# Editing a nanobody against an Actinobacillus phage tail protein

Target, a phage tail protein from Actinobacillus (possibly a single domain of it): MALKTLPWCPQPGYTVEEEPRRKVLNYGNGYQQRIEDGINTLLRKYSVTYKIKNNESAQFRSFMKEHGGVRAFYFKDVALGGELVKVVCTKFPRQAGKTYTIFTCEFEEVV

Starting nanobody: QVQLQESGGGLVQAGGSLRLSCVASGRSISDDMSVWFRQAPGKERKFVAAIMLGIITEAESVKGRFTISRDNAKNTVHLQMNSLKPEDTAVYYCHSQGRRSYDYYWGKGTQVTVSS

Predicted starting complex, target first:
């Protein structure tokens, strides 16, 4: 099944962190070896806020539940001119307001 | 057809001010993310400032000097540019993206030139 694109736009000003991707080998004597993971050595983490009208908040939550933290979807990174980035959402806590529900999402880029 | 039209660019001395405007037609931008980008010759287009649902973000290089605002009654986004420096010289582009992310639009740009 083709990956879906998150159809809501995030609030401007979201945080992007880049972390080196690496493979850790754990030998049973407590020794560890770290190996650089392939060609794509920097993966992005996003902390994004979505201000969702209350009449759409159930749809937003259903999108995130459908993906279950393991199924990837495309996130449109407006700060990079609209680049589609493949991510998983690891957290999507919400705070209900009078007109809007604020979802504070954590996305991690995947390959 | 949806169109974005920038205006207000020009030549200004360092330390001066300009006010850019971007008028949208064909759709309401009141719920959009409205963004200003700029592109210097030979360089990549860079983020300047954005406004969406009352939240404003500015690039660090323009913080305290540039102010983005929106007049929903006139379907217009503004960029007030103060304390201009030669490094602000660029073509400034208006960008609007619908609250749902499938539609986005670009203006043709307006030249800003800051002389010493």
């Amino acid at each position: 099944m083709a990956l879906k694109t998150l159809p809501w736009c995030p609030q401007p000003g979201y945080t992007v962190e880049e972390e080196p991707r690496r493979k850790v080998l754990n030998y049973g004597n407590g020794y560890q070896q770290r190996i650089e993971d392939g060609i794509n050595t920097l993966l992005r983490k996003y902390s994004v806020t979505y201000k969702i009208k209350n009449n759409e908040s159930a749809q937003f939550r259903s999108f995130m539940k459908e993906h279950g933290g393991v199924r990837a979807f495309y996130f449109k990174d407006v700060a990079l001119g609209g680049e589609l980035v493949k991510v998983v959402c690891t957290k999507f806590p919400r705070q209900a307001g009078k007109t809007y529900t604020i979802f504070t999402c954590e996305f991690e880029e995947v390959v | 057809q949806v169109q974005l039209q920038e205006s207000g660019g020009g030549l200004v001395q360092a330390g001066g001010s300009l006010r850019l405007s971007c008028v949208a037609s064909g759709r309401s931008i009141s719920d959009d993310m409205s963004v200003w980008f700029r592109q210097a010759p030979g360089k990549e287009r860079k983020f300047v400032a954005a406004i969406m649902l009352g939240i404003i973000t500015e690039a660090e290089s323009v913080k305290g000097r540039f102010t983005i605002s929106r007049d929903n009654a006139k379907n217009t986004v503004h960029l007030q540019m103060n304390s201009l420096k030669p490094e602000d010289t660029a073509v400034y582009y208006c960008h609007s993206q619908g609250r749902r992310s499938y539609d986005y639009y670009w203006g043709k740009g307006t030249q800003v030139t800051v002389s010493s």

The site centred on the target's loop from Thr5 to Gly13, bordered by Lys51, Lys53 and Glu56 and by the region around Lys76 and Val78. The binder's CDR3 ran along that loop, hydrogen bonding backbone to backbone, while CDR2 covered target Pro12 and CDR1 reached target Lys53. Numbering is sequential along each chain and follows no antibody scheme.

All structures were computed, and every outcome is a prediction from a modelled interface, with nothing measured. Each candidate was made from the incumbent, the best design up to that point.

## p.Gln97Met

With p.Gln97Met in CDR3, the ranking was essentially unchanged. Methionine kept the glutamine's packing against target Cys9 and Lys76 and also reached Val78. Elsewhere, binder Arg100 gained a hydrogen bond to target Gln59, while binder Ser101 lost its bond to target Leu6. These changes may have offset each other, and the edit was not kept.

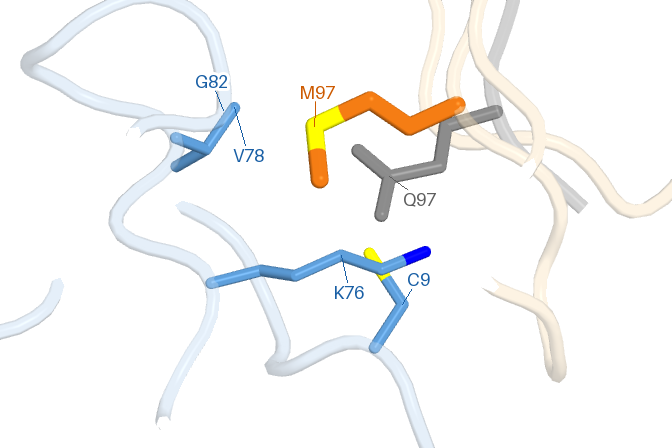
The p.Gln97Met edit beside target Cys9, Lys76, Val78 and Gly82, with the old side chain gray, the new one orange and target residues blue. Only one of the repeated predictions is pictured each time, with dashes for its possible hydrogen bonds; a bond that most other predictions lack is treated as absent in the text.

## p.Tyr104Leu

The CDR3 edit p.Tyr104Leu ranked lower. Tyrosine had rested against target Lys76, whereas the leucine candidate could not be placed reliably. An aromatic ring offers a broad surface to a lysine's aliphatic stem, and that may have mattered in this background.

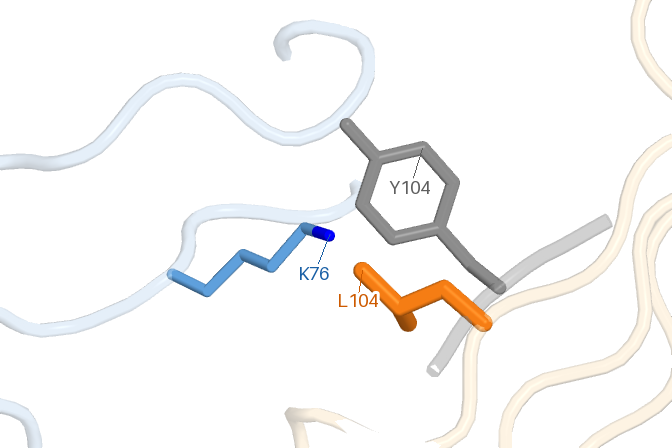
The p.Tyr104Leu edit next to target Lys76.

## p.Leu53Asp

In CDR2, p.Leu53Asp came out about level with the incumbent and was set aside. Leucine had lain against target Lys51 and hydrogen bonded to it through its own backbone. Aspartate hardly reached that lysine, so the opposite charges produced no salt bridge. Binder Gln97 gained a hydrogen bond to target Lys76, but some packing on target Cys9 and Pro12 disappeared.

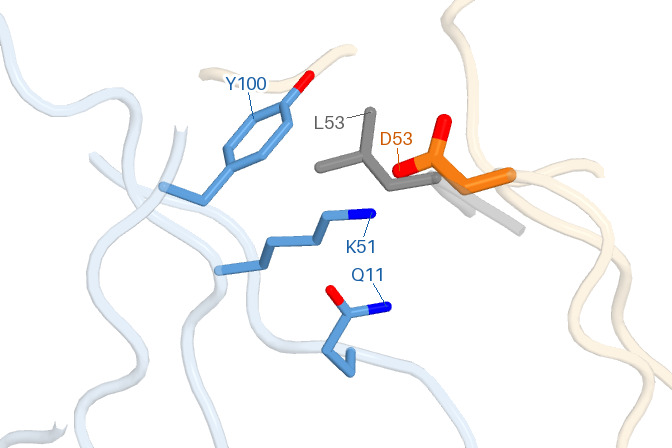
The p.Leu53Asp edit with target Gln11, Lys51 and Tyr100.

## p.Ile55Leu/p.Thr57Ile

The modelled interface deteriorated with the CDR2 pair p.Ile55Leu/p.Thr57Ile. Binder Ile55 had contacted target Gln11, and binder Thr57 had hydrogen bonded to the backbone of target Pro12 and Gly13. Removing a hydroxyl beside that backbone is a plausible cost, but the candidate had no dependable pose and the edits cannot be separated.

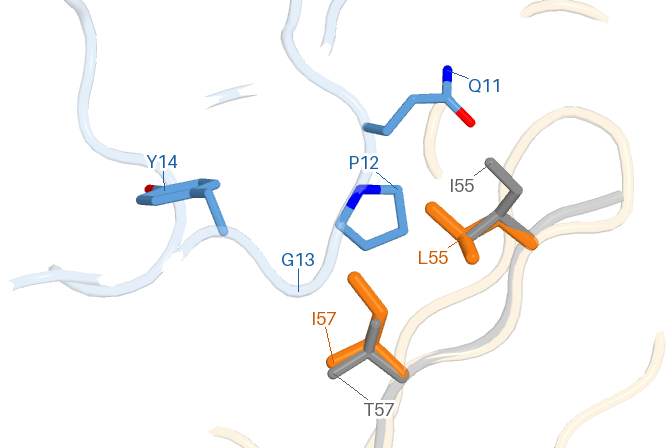
The p.Ile55Leu/p.Thr57Ile edits laid onto the earlier pose, with target Gln11, Pro12, Gly13 and Tyr14.

## p.Leu53Ile/p.Tyr104Asn

Combining p.Leu53Ile/p.Tyr104Asn put the candidate far behind in the prediction. The original residues had met target Lys51 and Lys76, respectively, and no convincing arrangement emerged without them. Branching near the backbone at binder position 53, losing the ring at 104, or both could be responsible.

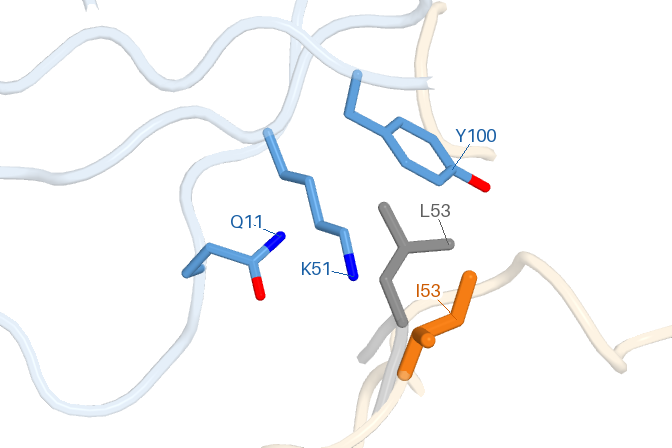
The p.Leu53Ile edit near target Gln11, Lys51 and Tyr100.

## p.Asp31Thr

The p.Asp31Thr candidate, edited in CDR1, ranked below the incumbent, which was still the starting design. Aspartate had formed a salt bridge with target Lys53, and neutral threonine cannot supply one. That loss is the likely explanation, although the new pose was too uncertain to inspect.

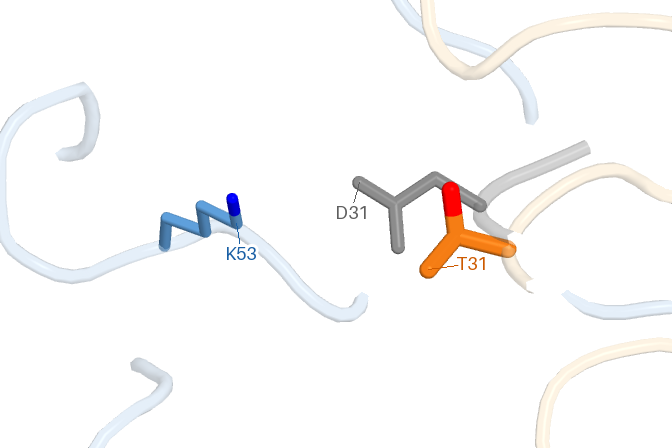
The p.Asp31Thr edit beside target Lys53.

## p.Ser101Gly

The modelled interface improved with p.Ser101Gly in CDR3, and this became the incumbent. Glycine gave up serine's hydrogen bond to the backbone of target Leu6 but retained the main-chain bond to Pro7. Binder Arg100 gained a hydrogen bond to target Gln59, and framework Trp106 met target Gly81. Glycine's small size and conformational freedom may have let the loop settle more comfortably.

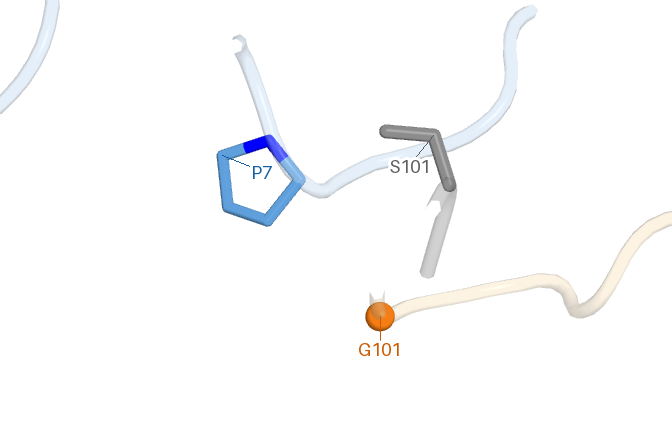
The p.Ser101Gly edit at target Pro7, with the old binder laid onto the new pose.

## p.Leu53Ile/p.Arg99Lys

The pair p.Leu53Ile/p.Arg99Lys ranked far lower. Binder Leu53 had touched target Lys51. In CDR3, Arg99 had made a main-chain bond to target Cys9 and a salt bridge to Glu56, while lying against the like-charged target Lys53. The candidate could not be positioned with confidence, so preserving hydrophobicity and charge was not enough, and side-chain shape probably mattered at one or both positions.

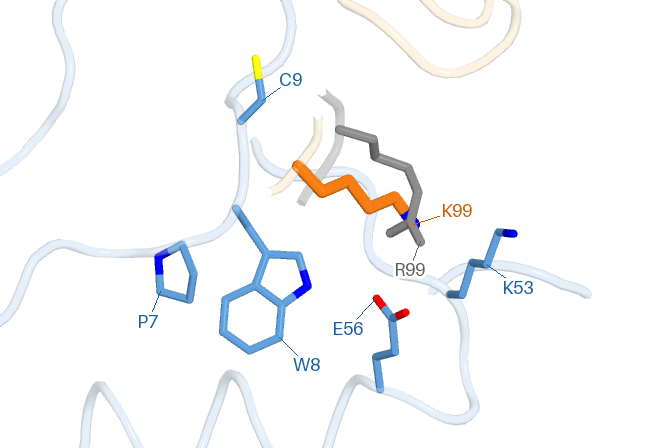
The p.Arg99Lys edit superposed on the earlier pose, with target Pro7, Trp8, Cys9, Lys53 and Glu56.

## p.Gln97Phe/p.Arg99Gly

With p.Gln97Phe/p.Arg99Gly, the modelled interface deteriorated sharply and its geometry became uncertain. Binder Gln97 had sat against target Cys9 and Lys76, where a rigid ring might crowd. Glycine at 99 also removed the side chain that had paired with target Glu56. Either change could account for the fall.

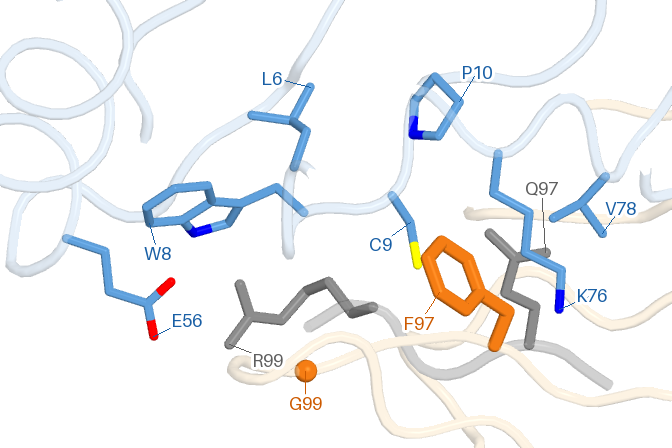
The p.Gln97Phe/p.Arg99Gly edits among target residues including Trp8, Cys9, Glu56, Lys76 and Val78.

## p.Thr57Ser

The CDR2 edit p.Thr57Ser came out ahead in the prediction and was carried forward with Gly101. In the incumbent, threonine had contacted target Pro12 and Gly13 without its original hydrogen bonds, and serine touched only Pro12. Binder Leu53 gained contact with target Gln11, while binder Trp106 left target Gly81. Removing a methyl group may have let CDR2 shift, but the contacts do not clearly explain the gain.

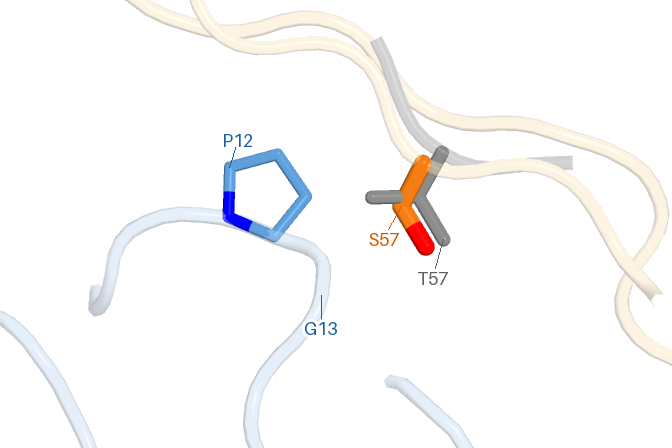
The p.Thr57Ser edit beside target Pro12 and Gly13.

## p.Leu53Val/p.Arg100Asn

A large drop in rank followed p.Leu53Val/p.Arg100Asn. Binder Leu53 had been nestled against target Gln11, Lys51 and Tyr100. Binder Arg100, in CDR3, had leaned on target Trp8, paired with Glu56 and hydrogen bonded to Gln59. No trustworthy pose remained. Both replacements are shorter and asparagine is neutral, so lost reach or charge may have contributed.

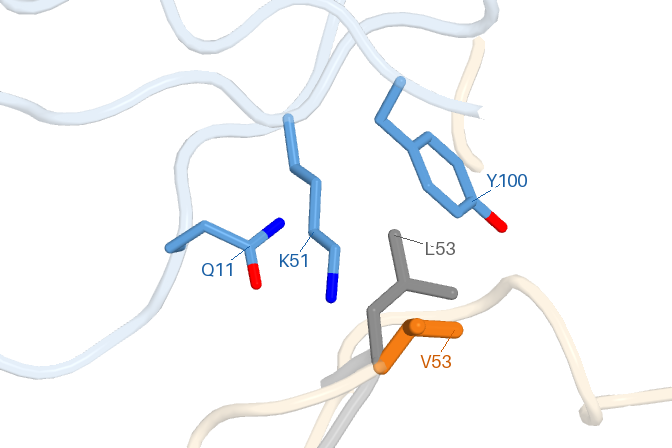
The p.Leu53Val edit laid onto the earlier pose, with target Gln11, Lys51 and Tyr100.

## p.Ala50Phe/p.Met52Glu/p.Arg99Ile

The triple edit p.Ala50Phe/p.Met52Glu/p.Arg99Ile fell far behind in the prediction, with no reliable placement. In CDR2, Ala50 had touched target Pro12, and binder Met52 had covered target Cys9, Gln11 and Pro12. The edits introduced bulk and charge at this largely nonpolar patch and removed Arg99's salt bridge to target Glu56. Any of these could have hurt.

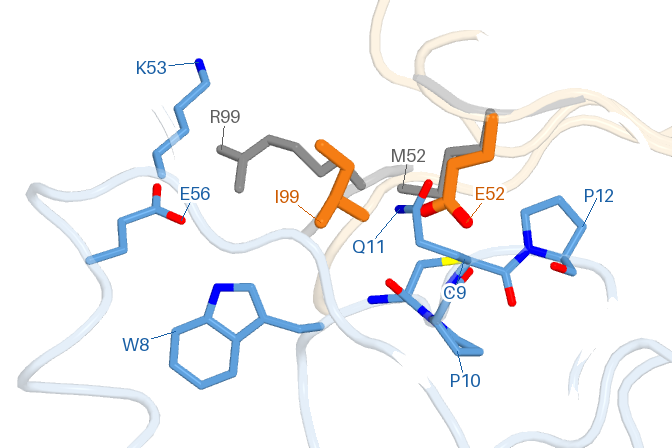
The p.Met52Glu/p.Arg99Ile edits superposed on the earlier pose, with target Trp8 through Pro12, Lys53 and Glu56.

## p.Gly98Pro/p.Arg99Tyr

The CDR3 pair p.Gly98Pro/p.Arg99Tyr ranked higher, and both edits joined the incumbent. Tyrosine preserved the main-chain bond to target Cys9 and fitted against target Trp8, Lys53 and Glu56. In place of arginine's salt bridge, it hydrogen bonded to Glu56 and to the backbone of Lys53, without holding a positive charge beside that lysine. Binder Gln97 meanwhile shifted from target Cys9 to Val78.

Proline, like the glycine before it, only grazed target Cys9, though it may have stiffened the loop. Tyrosine had the more obvious chemical advantage, but this candidate alone could not divide the credit.

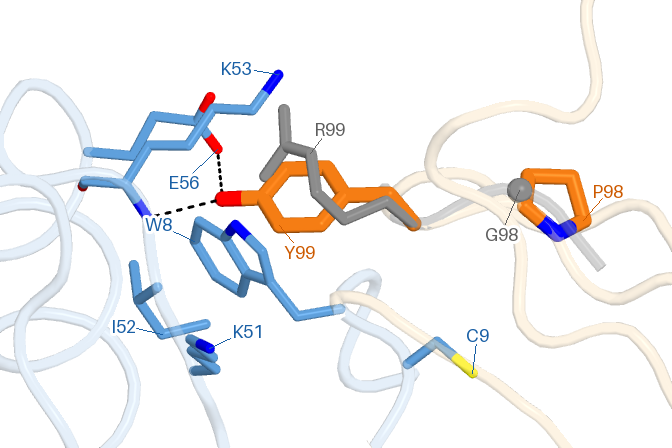
The p.Gly98Pro/p.Arg99Tyr edits with target Trp8, Cys9, Lys51, Ile52, Lys53 and Glu56.

## p.Ile55Val/p.Gln97Met/p.Tyr104Leu

The modelled interface improved with p.Ile55Val/p.Gln97Met/p.Tyr104Leu, and all three were retained. Where binder Gln97 had touched only target Val78, methionine also reached Cys9, Lys76 and Gly82. Binder Val55 and Leu104 kept their predecessors' contacts, by now with target Pro12 and Gly82, respectively. Binder His95 gained a hydrogen bond to the backbone of target Gly81.

A flexible nonpolar chain plausibly suited the space at 97. Yet in the starting design p.Gln97Met had been neutral and p.Tyr104Leu unfavorable. Their effects may depend on each other or on the remodelled CDR3, or Val55 may have supplied the gain.

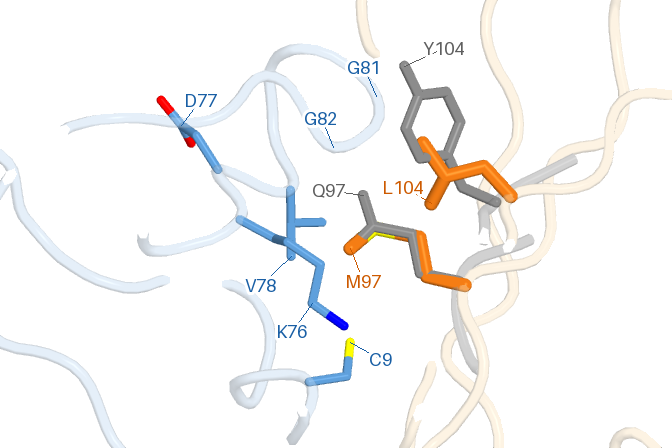
The p.Gln97Met/p.Tyr104Leu edits with target Cys9, Lys76, Asp77, Val78, Gly81 and Gly82.

## p.Tyr99Gln

On its own, p.Tyr99Gln came out behind in the prediction. Glutamine held the main-chain bond to target Cys9 but lost all of tyrosine's interactions with target Trp8, Lys53 and Glu56. Because binder Pro98 was unchanged, this isolated a contribution from the tyrosine side chain, probably from its ring and hydroxyl together.

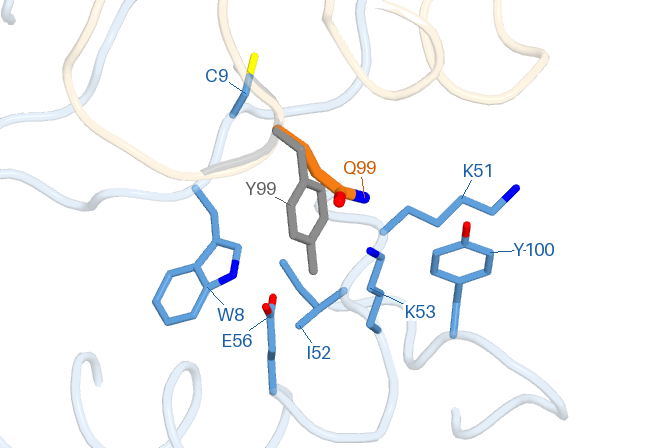
The p.Tyr99Gln edit among target residues including Trp8, Cys9, Lys53 and Glu56.

## p.Ala50Gln/p.Tyr99Asp

The p.Ala50Gln/p.Tyr99Asp candidate ranked much lower and yielded no credible pose. Glutamine may have been too large for alanine's place against target Pro12. Aspartate removed the ring that had met target Trp8 and Lys53, and could have been repelled by target Glu56. Their separate costs remained unknown.

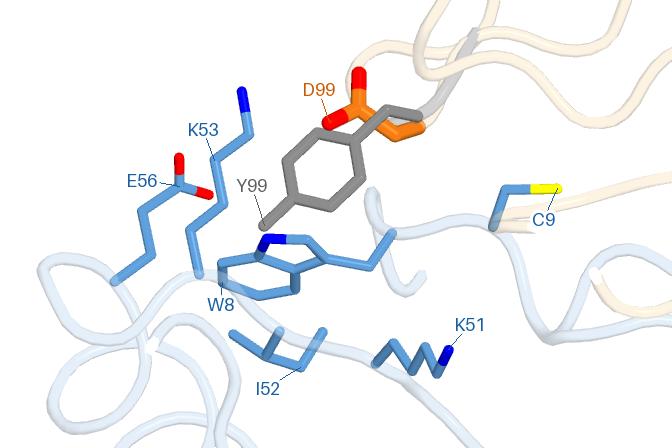
The p.Tyr99Asp edit laid onto the earlier pose, near target Trp8, Cys9, Lys53 and Glu56.

## p.Tyr99Lys

With p.Tyr99Lys, the modelled interface deteriorated. Lysine retained only the main-chain bond to target Cys9 and brought positive charge back beside target Lys53. Binder Asp31 lost its salt bridge to that residue, and binder Leu53 lost its hydrogen bond to target Lys51 and its contact with target Tyr100. Repulsion and the missing ring may together have unsettled the neighbouring loops.

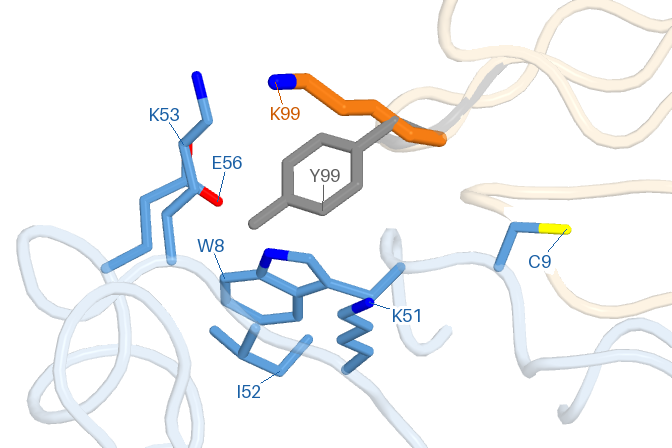
The p.Tyr99Lys edit with target Trp8, Cys9, Lys51, Ile52, Lys53 and Glu56.

## p.Ser57Arg/p.Gly101Phe/p.Leu104Ile

The combination p.Ser57Arg/p.Gly101Phe/p.Leu104Ile came out far behind in the prediction. Arginine added target Gly13 to serine's contact with Pro12. Phenylalanine kept the main-chain bond to target Pro7 and spread over Pro7, Trp8, Cys9 and Lys76, but lost glycine's backbone hydrogen bond to Lys76. Isoleucine met target Lys76 in place of Gly82.

Elsewhere, framework Phe37 parted from target Ala79 and Gly81, and binder His95 lost its bond to Gly81. The added bulk may have made local contacts at the price of lifting this edge of the interface, though no single edit can be blamed.

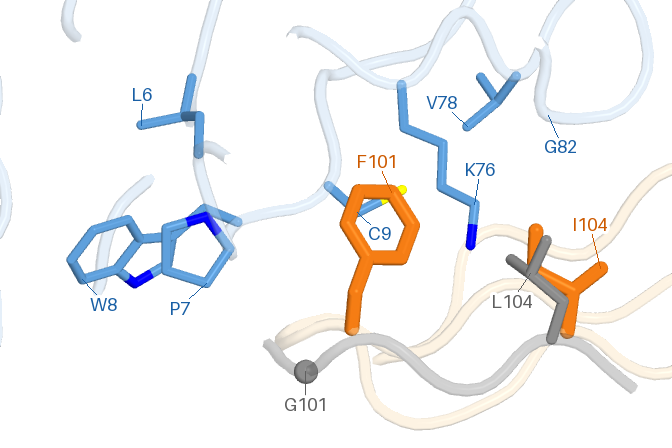
The p.Gly101Phe/p.Leu104Ile edits with target Leu6 through Cys9, Lys76, Val78 and Gly82.

## The final design

The best design carried p.Ile55Val/p.Thr57Ser/p.Gln97Met/p.Gly98Pro/p.Arg99Tyr/p.Ser101Gly/p.Tyr104Leu. It ranked far higher than the start, and its interface was predicted with confidence.

Final sequence: QVQLQESGGGLVQAGGSLRLSCVASGRSISDDMSVWFRQAPGKERKFVAAIMLGVISEAESVKGRFTISRDNAKNTVHLQMNSLKPEDTAVYYCHSMPYRGYDLYWGKGTQVTVSS

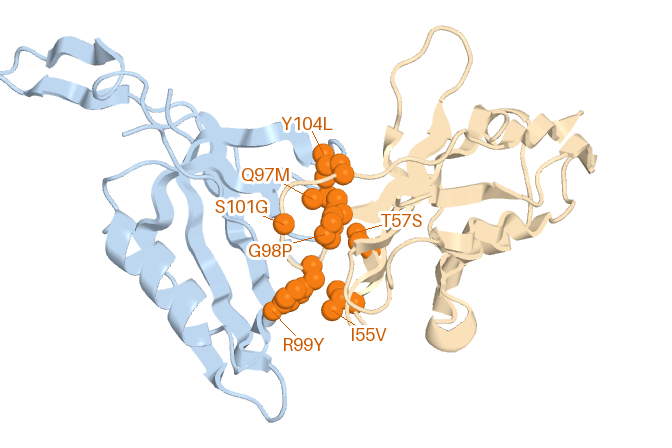
The whole final complex, with the target pale blue, the binder pale orange and side chains that differ from the start as orange spheres.

## What this target wants from a binder

The predictions favor a CDR3 that pairs its backbone with target Pro7 and Cys9 through binder positions 101 and 99. Single edits support glycine over serine at 101, and tyrosine over glutamine or lysine at 99, where a neutral ring with a hydroxyl can engage target Trp8, Lys53 and Glu56 together. They also support serine at binder position 57 and aspartate at 31, opposite target Lys53.

Other preferences rest mainly on combined edits and are less certain. Binder Arg100 supplied the charge partner for target Glu56. Nonpolar binder residues Met33, Ala50, Met52 and Val55 covered the target's Cys9 to Pro12 stretch, with binder Leu53 against target Lys51. Binder Met97 and Leu104, in a loop containing Pro98, joined Phe37, His95 and Trp106 in holding the target's Lys76 to Gly82 region.

The predictions argue against replacing binder Tyr99 with a charged residue or removing the acid at 31. Candidates with bulk at 50, 57 or 101, or beta-branching at 53, also ranked lower, always alongside other edits. Extra contacts did not guarantee a higher rank, and an edit that was neutral or unfavorable alone could still belong in a better design once its surroundings had changed.